Substitutions in a minibinder against D-alanine--poly(phosphoribitol) ligase subunit 2

The target is D-alanine--poly(phosphoribitol) ligase subunit 2 from Actinomycetes.

Target sequence: MTTTDVSWDAGFEQLLTSVLPRVTSPLDPALDLKAVGLDSMATIELLVRLEDQYDLEIPEGQLTGATFATPGALWAVLAAQRAGARA

Starting binder sequence: STALLEEVLSNLERLHRENASYRTLRKYYRFLARDPDLTDEQRAAVLRVKRVIDDNEPEVDALGPNSADLIRRIIEEGARIIREEIRRQQ

Computed backbone of the complex, before any changes:
Amino acid sequence: MTTTDVSWDAGFEQLLTSVLPRVTSPLDPALDLKAVGLDSMATIELLVRLEDQYDLEIPEGQLTGATFATPGALWAVLAAQRAGARA
Amino acid sequence: STALLEEVLSNLERLHRENASYRTLRKYYRFLARDPDLTDEQRAAVLRVKRVIDDNEPEVDALGPNSADLIRRIIEEGARIIREEIRRQQ
Repeated sequence: MTTTDVSWDAGFEQLLTSVLPRVTSPLDPALDLKAVGLDSMATIELLVRLEDQYDLEIPEGQLTGATFATPGALWAVLAAQRAGARA
Repeated sequence: STALLEEVLSNLERLHRENASYRTLRKYYRFLARDPDLTDEQRAAVLRVKRVIDDNEPEVDALGPNSADLIRRIIEEGARIIREEIRRQQ
């Protein structure tokens, strides 16, 4: 059985909590990131650090408020990019 | 209200202080311009800054590793645009 990886690693949680200090583990995939302090500058800090950590670039079409709305939405975009990079 | 424009100005000042790369600056303004919650006024101001950034891309590319001073001037021009817009609305 091929399992789609829908869970994130500890590095993803660590990065989000470092950018958003009011967030604690375990990270809720439905957490409203704007509500816990993800403003536009925090979003770009998070983006740049995620791209560096995972050695990837998120396409500009995916750089939307929807992508950064929750950890689940963000991870889904990252996971898709990681799968493409390994192929 | 000038509150969002003041936030945008504060963010430009932070990017300037941190010696942000052209890549970071371009991503910030492309992300900000796509925000569906911007008012028409806020979007117009953001797009003016984005135009300055985009118009300088060929020169940034040509300078390559020597582009730091130009990037700082692009940020300074963006800040000037936002300060002018804040004053116009007061």

All structures and binding effects described here are computed predictions, and none has been measured in an experiment.

In the starting design, our first template, Leu15 on the binder's first helix rests against target Met41. What does an aromatic ring do here, in Leu15Phe?

Result: The substitution is predicted to be neutral, and the template stays. Phenylalanine meets the same methionine, suggesting that either hydrophobic side chain can cover it.

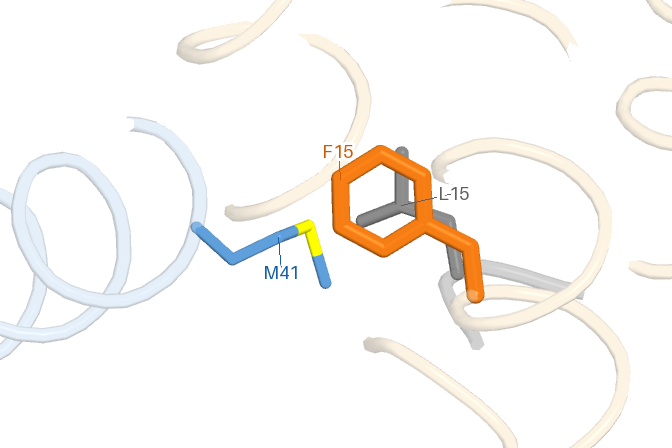
Leu15Phe beside target Met41, with the old side chain gray, the new one orange and the target residue blue. The close-ups each come from a single predicted structure, whose polar contacts are dashed; some don't hold up in repeat predictions, and the text doesn't count them.

Arg30, on the binder's second helix, lies against target Glu60 and forms a salt bridge with it. What happens when Arg30Gly removes the side chain?

Result: Predicted affinity is about the same, so arginine stays. Glycine hardly reaches Glu60, which suggests that the bridge adds little.

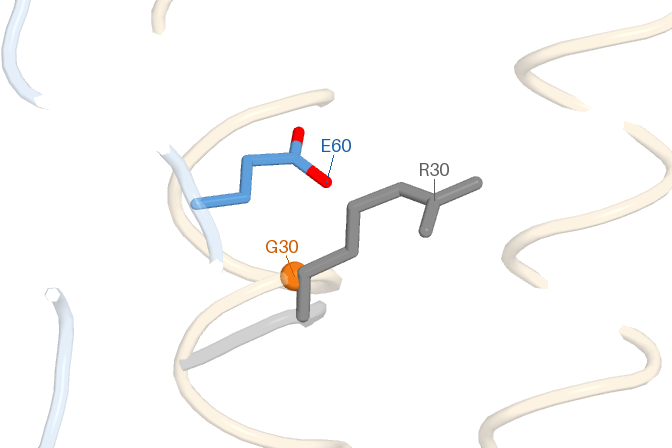
Arg30Gly next to target Glu60.

Binder Thr24, also on the second helix, only grazes target Ile44 and Val48. How does an acid fare there, in Thr24Glu?

Result: The design scores level with the template and is not kept. Glutamate has equally faint contact with both residues, probably too little for its charge to matter.

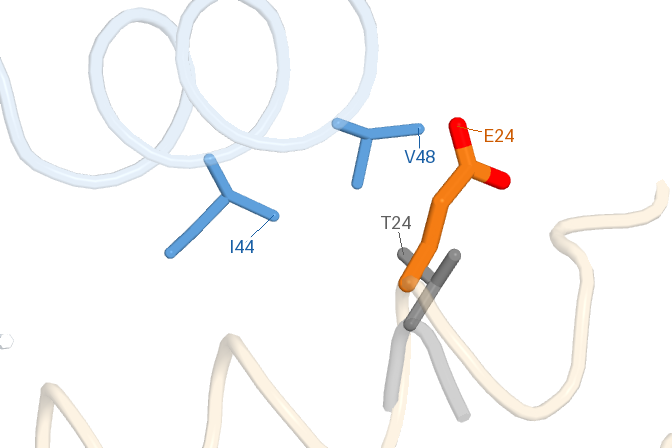
Thr24Glu near target Ile44 and Val48.

Return to binder Arg30 and its bridge to target Glu60. What if Arg30Val puts a small, branched hydrophobic group there?

Result: The predicted effect is positive, and this becomes the template. Valine touches both Glu60 and Leu63 of the target. Leu63 also gains contact with binder Lys27 and a backbone hydrogen bond from binder Arg34, while parting from binder Phe31. Nonpolar contact with Leu63, which neither arginine nor glycine supplies, may explain the gain.

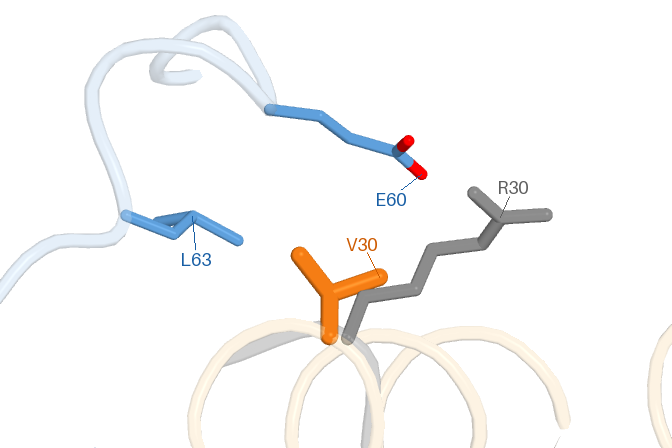
Arg30Val with target Glu60 and Leu63.

Binder Val30 now sits against target Glu60 and Leu63. What follows from Val30Asn, which brings a polar group of similar size?

Result: Predicted affinity is lower, and valine stays. Asparagine hydrogen-bonds to Glu60 but gives up Leu63, and among other shifts, binder Arg14 and Leu15 leave target Met41. Reaching Leu63 again seems more useful at this position than pairing with Glu60.

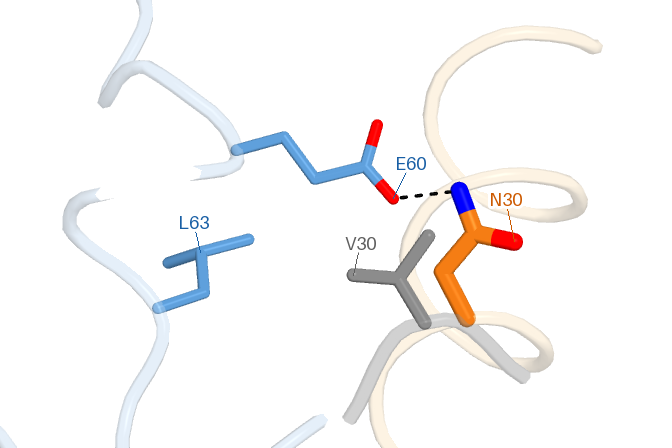
Val30Asn with target Glu60 and Leu63.

On the binder's second helix, Leu32 has no lasting target contact, while Arg34 hydrogen-bonds to the target backbone at Glu60 and Leu63. What do you expect of Leu32Met+Arg34Asn?

Result: The pair is predicted to be beneficial, and both enter the template. Asn34 keeps the backbone bonds and adds contact with target Thr64, while Met32 just brushes target Ser40. Binder Glu7 gains a hydrogen bond to Ser40 and is no longer close to the like charge of target Asp39. Any of these could help, and neither substitution can be credited alone.

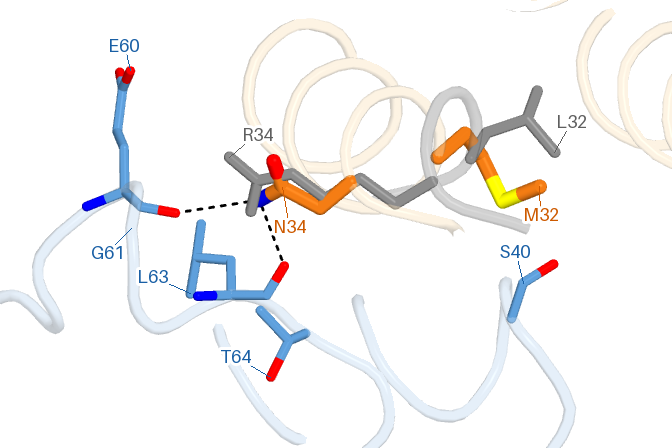
Leu32Met+Arg34Asn with target Ser40, Glu60, Leu63 and Thr64.

On the binder's first helix, Asn11 hydrogen-bonds to target Ser40, and both it and binder Arg14 touch target Met41. How does the more hydrophobic pair Asn11Met+Arg14Val compare?

Result: It scores far below the template and is dropped. Both new residues touch Met41, and Met11 also meets Ser40, but the hydrogen bond is gone. Binder Leu15 and Tyr28 lose Met41 too. The bond may help align this patch, though the two substitutions cannot be separated here.

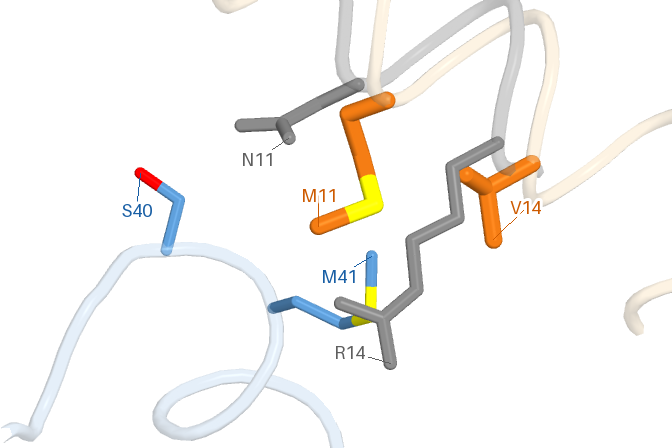
Asn11Met+Arg14Val beside target Ser40 and Met41.

On the second helix, binder Arg26 forms salt bridges with target Glu57 and Glu60, and binder Tyr28 covers target Ser40, Met41 and Ile44. Where does Arg26His+Tyr28Val land?

Result: The pair is predicted to destabilize the complex greatly, and the template stands. His26 touches Glu60 and hydrogen-bonds to it, while Val28 reaches only Ile44. Lost charge pairing, lost aromatic surface or both could be responsible.

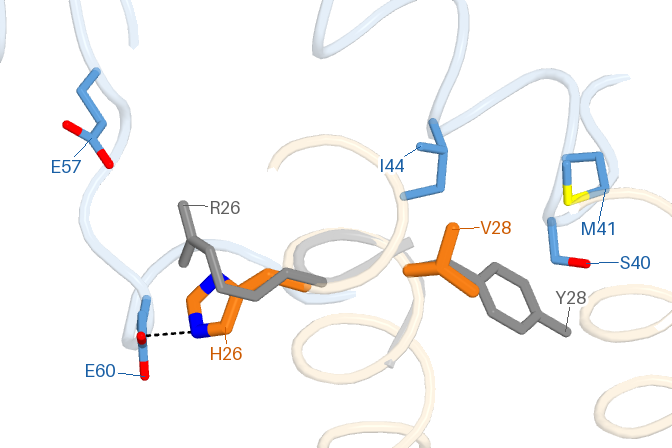
Arg26His+Tyr28Val with target Ser40, Met41, Ile44, Glu57 and Glu60.

Consider binder Leu15 again, lying against target Met41. What does a positive charge do there, in Leu15Lys?

Result: The predicted effect is negative, so leucine remains. Lysine still touches Met41, but binder Asn34 loses its bond to the backbone of target Glu60. Since phenylalanine is tolerated, the likely cost is placing a charge against a nonpolar side chain.

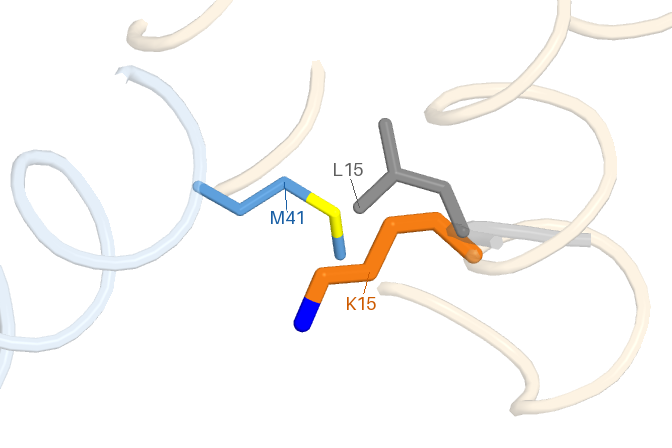
Leu15Lys beside target Met41.

Binder Arg23, on the second helix, forms salt bridges with target Glu51 and Asp52. What comes of Arg23Met, which is long but uncharged?

Result: The design scores below the template and is set aside. Methionine finds no stable partner on the target, so this acidic patch appears to favor a positive charge.

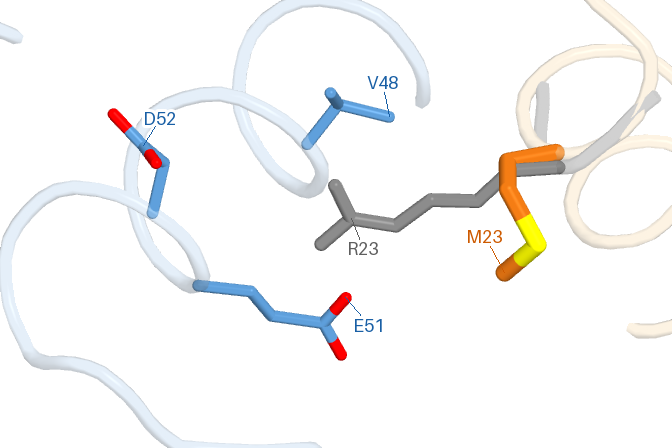
Arg23Met near target Val48, Glu51 and Asp52.

Binder Asn11 hydrogen-bonds to target Ser40 and touches target Met41. How does Asn11Tyr, with its ring and hydroxyl, fare?

Result: It is predicted to be deleterious, and asparagine stays. Tyrosine touches Met41 without bonding to Ser40, and binder Leu15 and Tyr28 again lose Met41. Its hydroxyl probably sits too far out to replace the short amide.

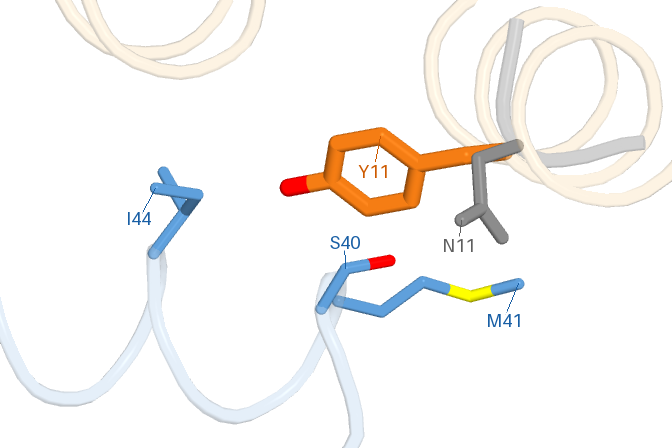
Asn11Tyr with target Ser40, Met41 and Ile44.

Phe31, on the binder's second helix, contacts target Ser40, Thr43, Ile44, Thr64 and Gly65. What is the effect of Phe31Thr?

Result: Predicted affinity is far lower, and the template is unchanged. Threonine retains only Ile44. It seems too small to span the surface between the target's helix and the neighboring loop.

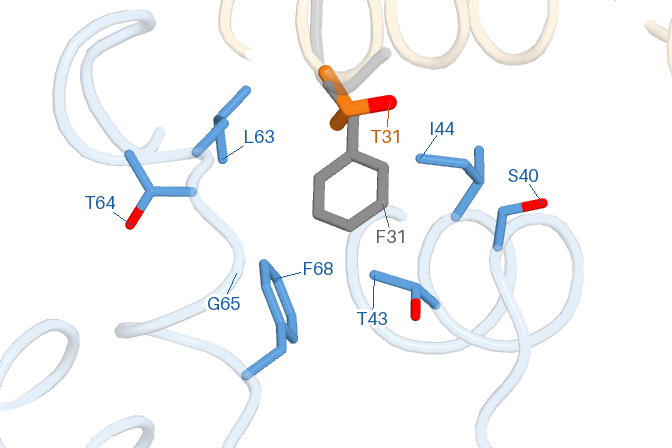
Phe31Thr among target Ser40, Thr43, Ile44, Leu63, Thr64, Gly65 and Phe68.

From the binder's third helix, Lys50 only just reaches target Glu60. What changes with Lys50Arg?

Result: The predicted effect is neutral, and lysine is retained. Arginine does form a salt bridge with Glu60, but as at binder position 30, a bridge to this residue appears to be worth little, perhaps because water competes for the charges.

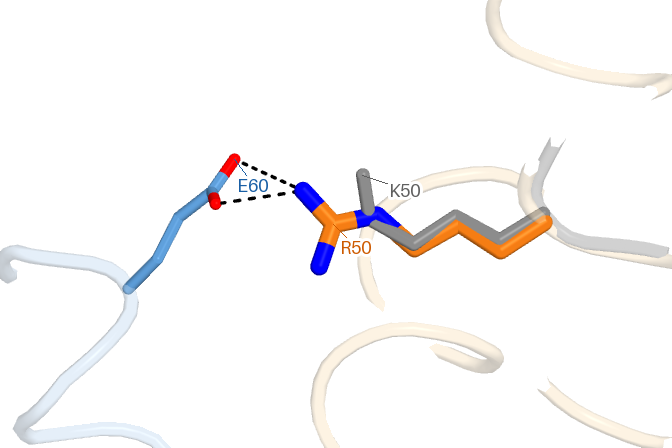
Lys50Arg next to target Glu60.

Binder Tyr29 lies on the second helix and makes no persistent contact with the target. What would you predict for Tyr29Val?

Result: The design scores far above the template and takes its place. Valine makes no persistent target contact either, so the contacts do not explain the gain. An effect on the binder's own packing is possible, but that is conjecture.

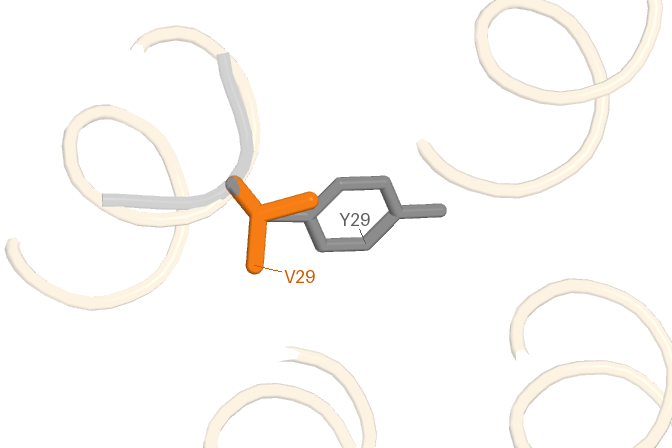
Tyr29Val, with no target residue close enough to be drawn.

Binder Tyr28 covers target Ser40, Met41 and Ile44, while binder Phe31 now touches target Ser40, Thr43, Ile44, Leu63, Thr64 and Gly65. What does Tyr28Phe+Phe31Lys do?

Result: The predicted effect is strongly negative, and neither is kept. Phe28 holds Met41 and Ile44, Lys31 holds only Thr43 and Ile44, and binder Asn11 loses its bond to Ser40. Trading the ring at 31 for a charge is a plausible cause, but the missing hydroxyl at 28 may contribute.

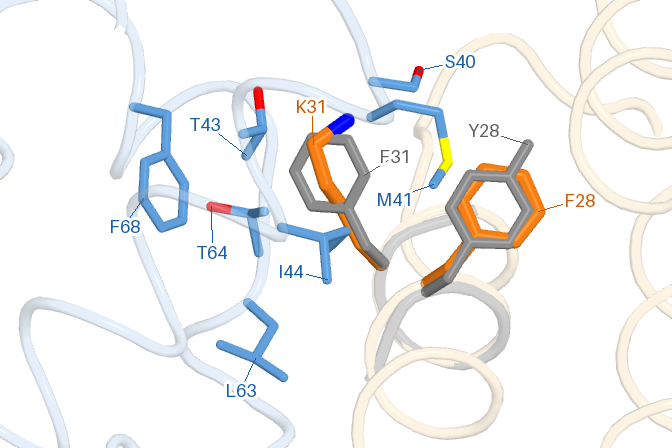
Tyr28Phe+Phe31Lys with target Ser40, Met41, Thr43, Ile44, Leu63 and Thr64.

Binder Asn11 engages target Ser40 and Met41, whereas binder Thr24 skims target Ile44 and Val48. What if both turn hydrophobic, in Asn11Leu+Thr24Val?

Result: Predicted affinity is much lower, so the template holds. Leu11 has no steady hold on the target, and Val24 stays marginal. Binder Leu15 loses Met41, although binder Tyr28 gains a hydrogen bond to that residue's backbone. The loss fits the other replacements of Asn11, but a share for Val24 cannot be excluded.

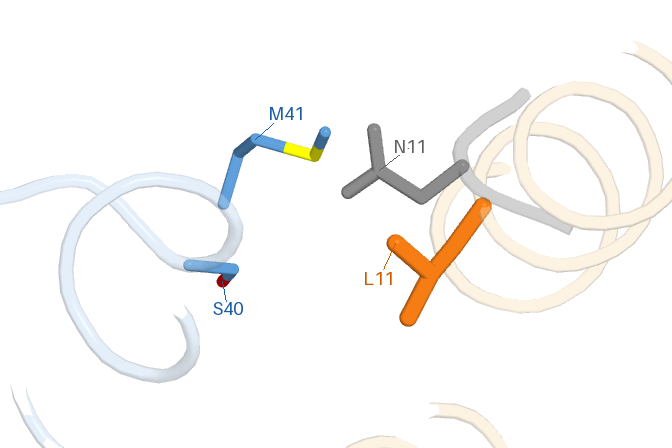
Asn11Leu beside target Ser40 and Met41.

Binder Phe31 spans target Ser40, Thr43 and Ile44 on one side and Leu63, Thr64 and Gly65 on the other. How does a flexible hydrophobic side chain compare, in Phe31Met?

Result: The substitution is predicted to destabilize the complex and is not adopted. Methionine keeps the Ser40 side but loses the Leu63 side, and binder Tyr28 slips off Ser40. Hydrophobicity alone seems insufficient without the breadth of the ring.

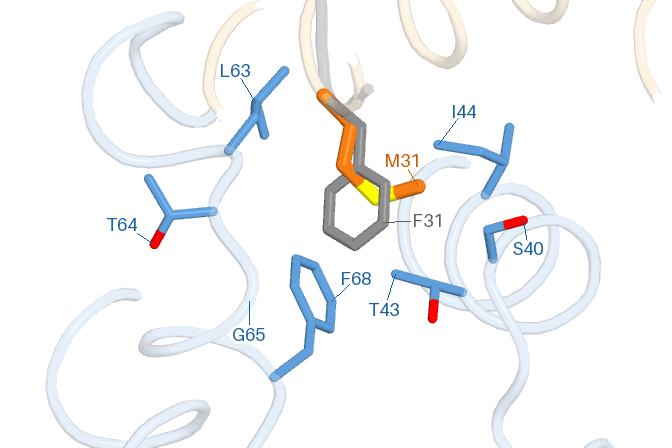
Phe31Met among target Ser40, Thr43, Ile44, Leu63, Thr64, Gly65 and Phe68.

The best design overall carries Tyr29Val+Arg30Val+Leu32Met+Arg34Asn. It scores far above the start, and its interface is predicted with confidence.

Final binder sequence: STALLEEVLSNLERLHRENASYRTLRKYVVFMANDPDLTDEQRAAVLRVKRVIDDNEPEVDALGPNSADLIRRIIEEGARIIREEIRRQQ

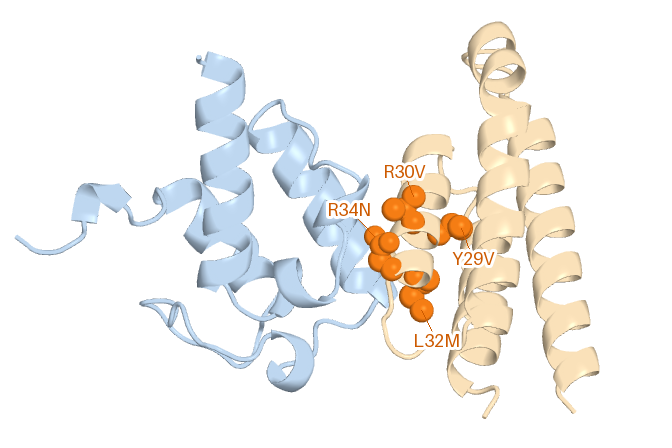
The final complex, with the target pale blue, the binder pale orange and the side chains that differ from the start as orange spheres.

What, then, does this target want from a binder? The predictions favor an aromatic center on the binder's second helix. Phe31 reaches from target Thr43 and Ile44 across to the Leu63 loop, and both threonine and methionine fall short of it. Binder Tyr28 covers target Ser40, Met41 and Ile44, though it is only changed in pairs. On the binder's first helix, the predictions favor Asn11 for its hydrogen bond to target Ser40, and leucine or phenylalanine at 15 against target Met41.

Around that center, they favor a small hydrophobic residue at binder position 30 against target Leu63, and a positive charge at 23 facing target Glu51 and Asp52. Binder Arg26 and Lys27 also pair with target acids, although their individual worth is untested. Binder Met32 and Asn34 are favored together, and Val29 is strongly favored despite lacking a steady target contact.

The changes to avoid in the binder, by these predictions, are removing the ring at 31, putting hydrophobic or aromatic residues at 11, placing lysine at 15 or asparagine at 30, and neutralizing 23. Salt bridges to target Glu60 from positions 30 or 50 bring little predicted benefit.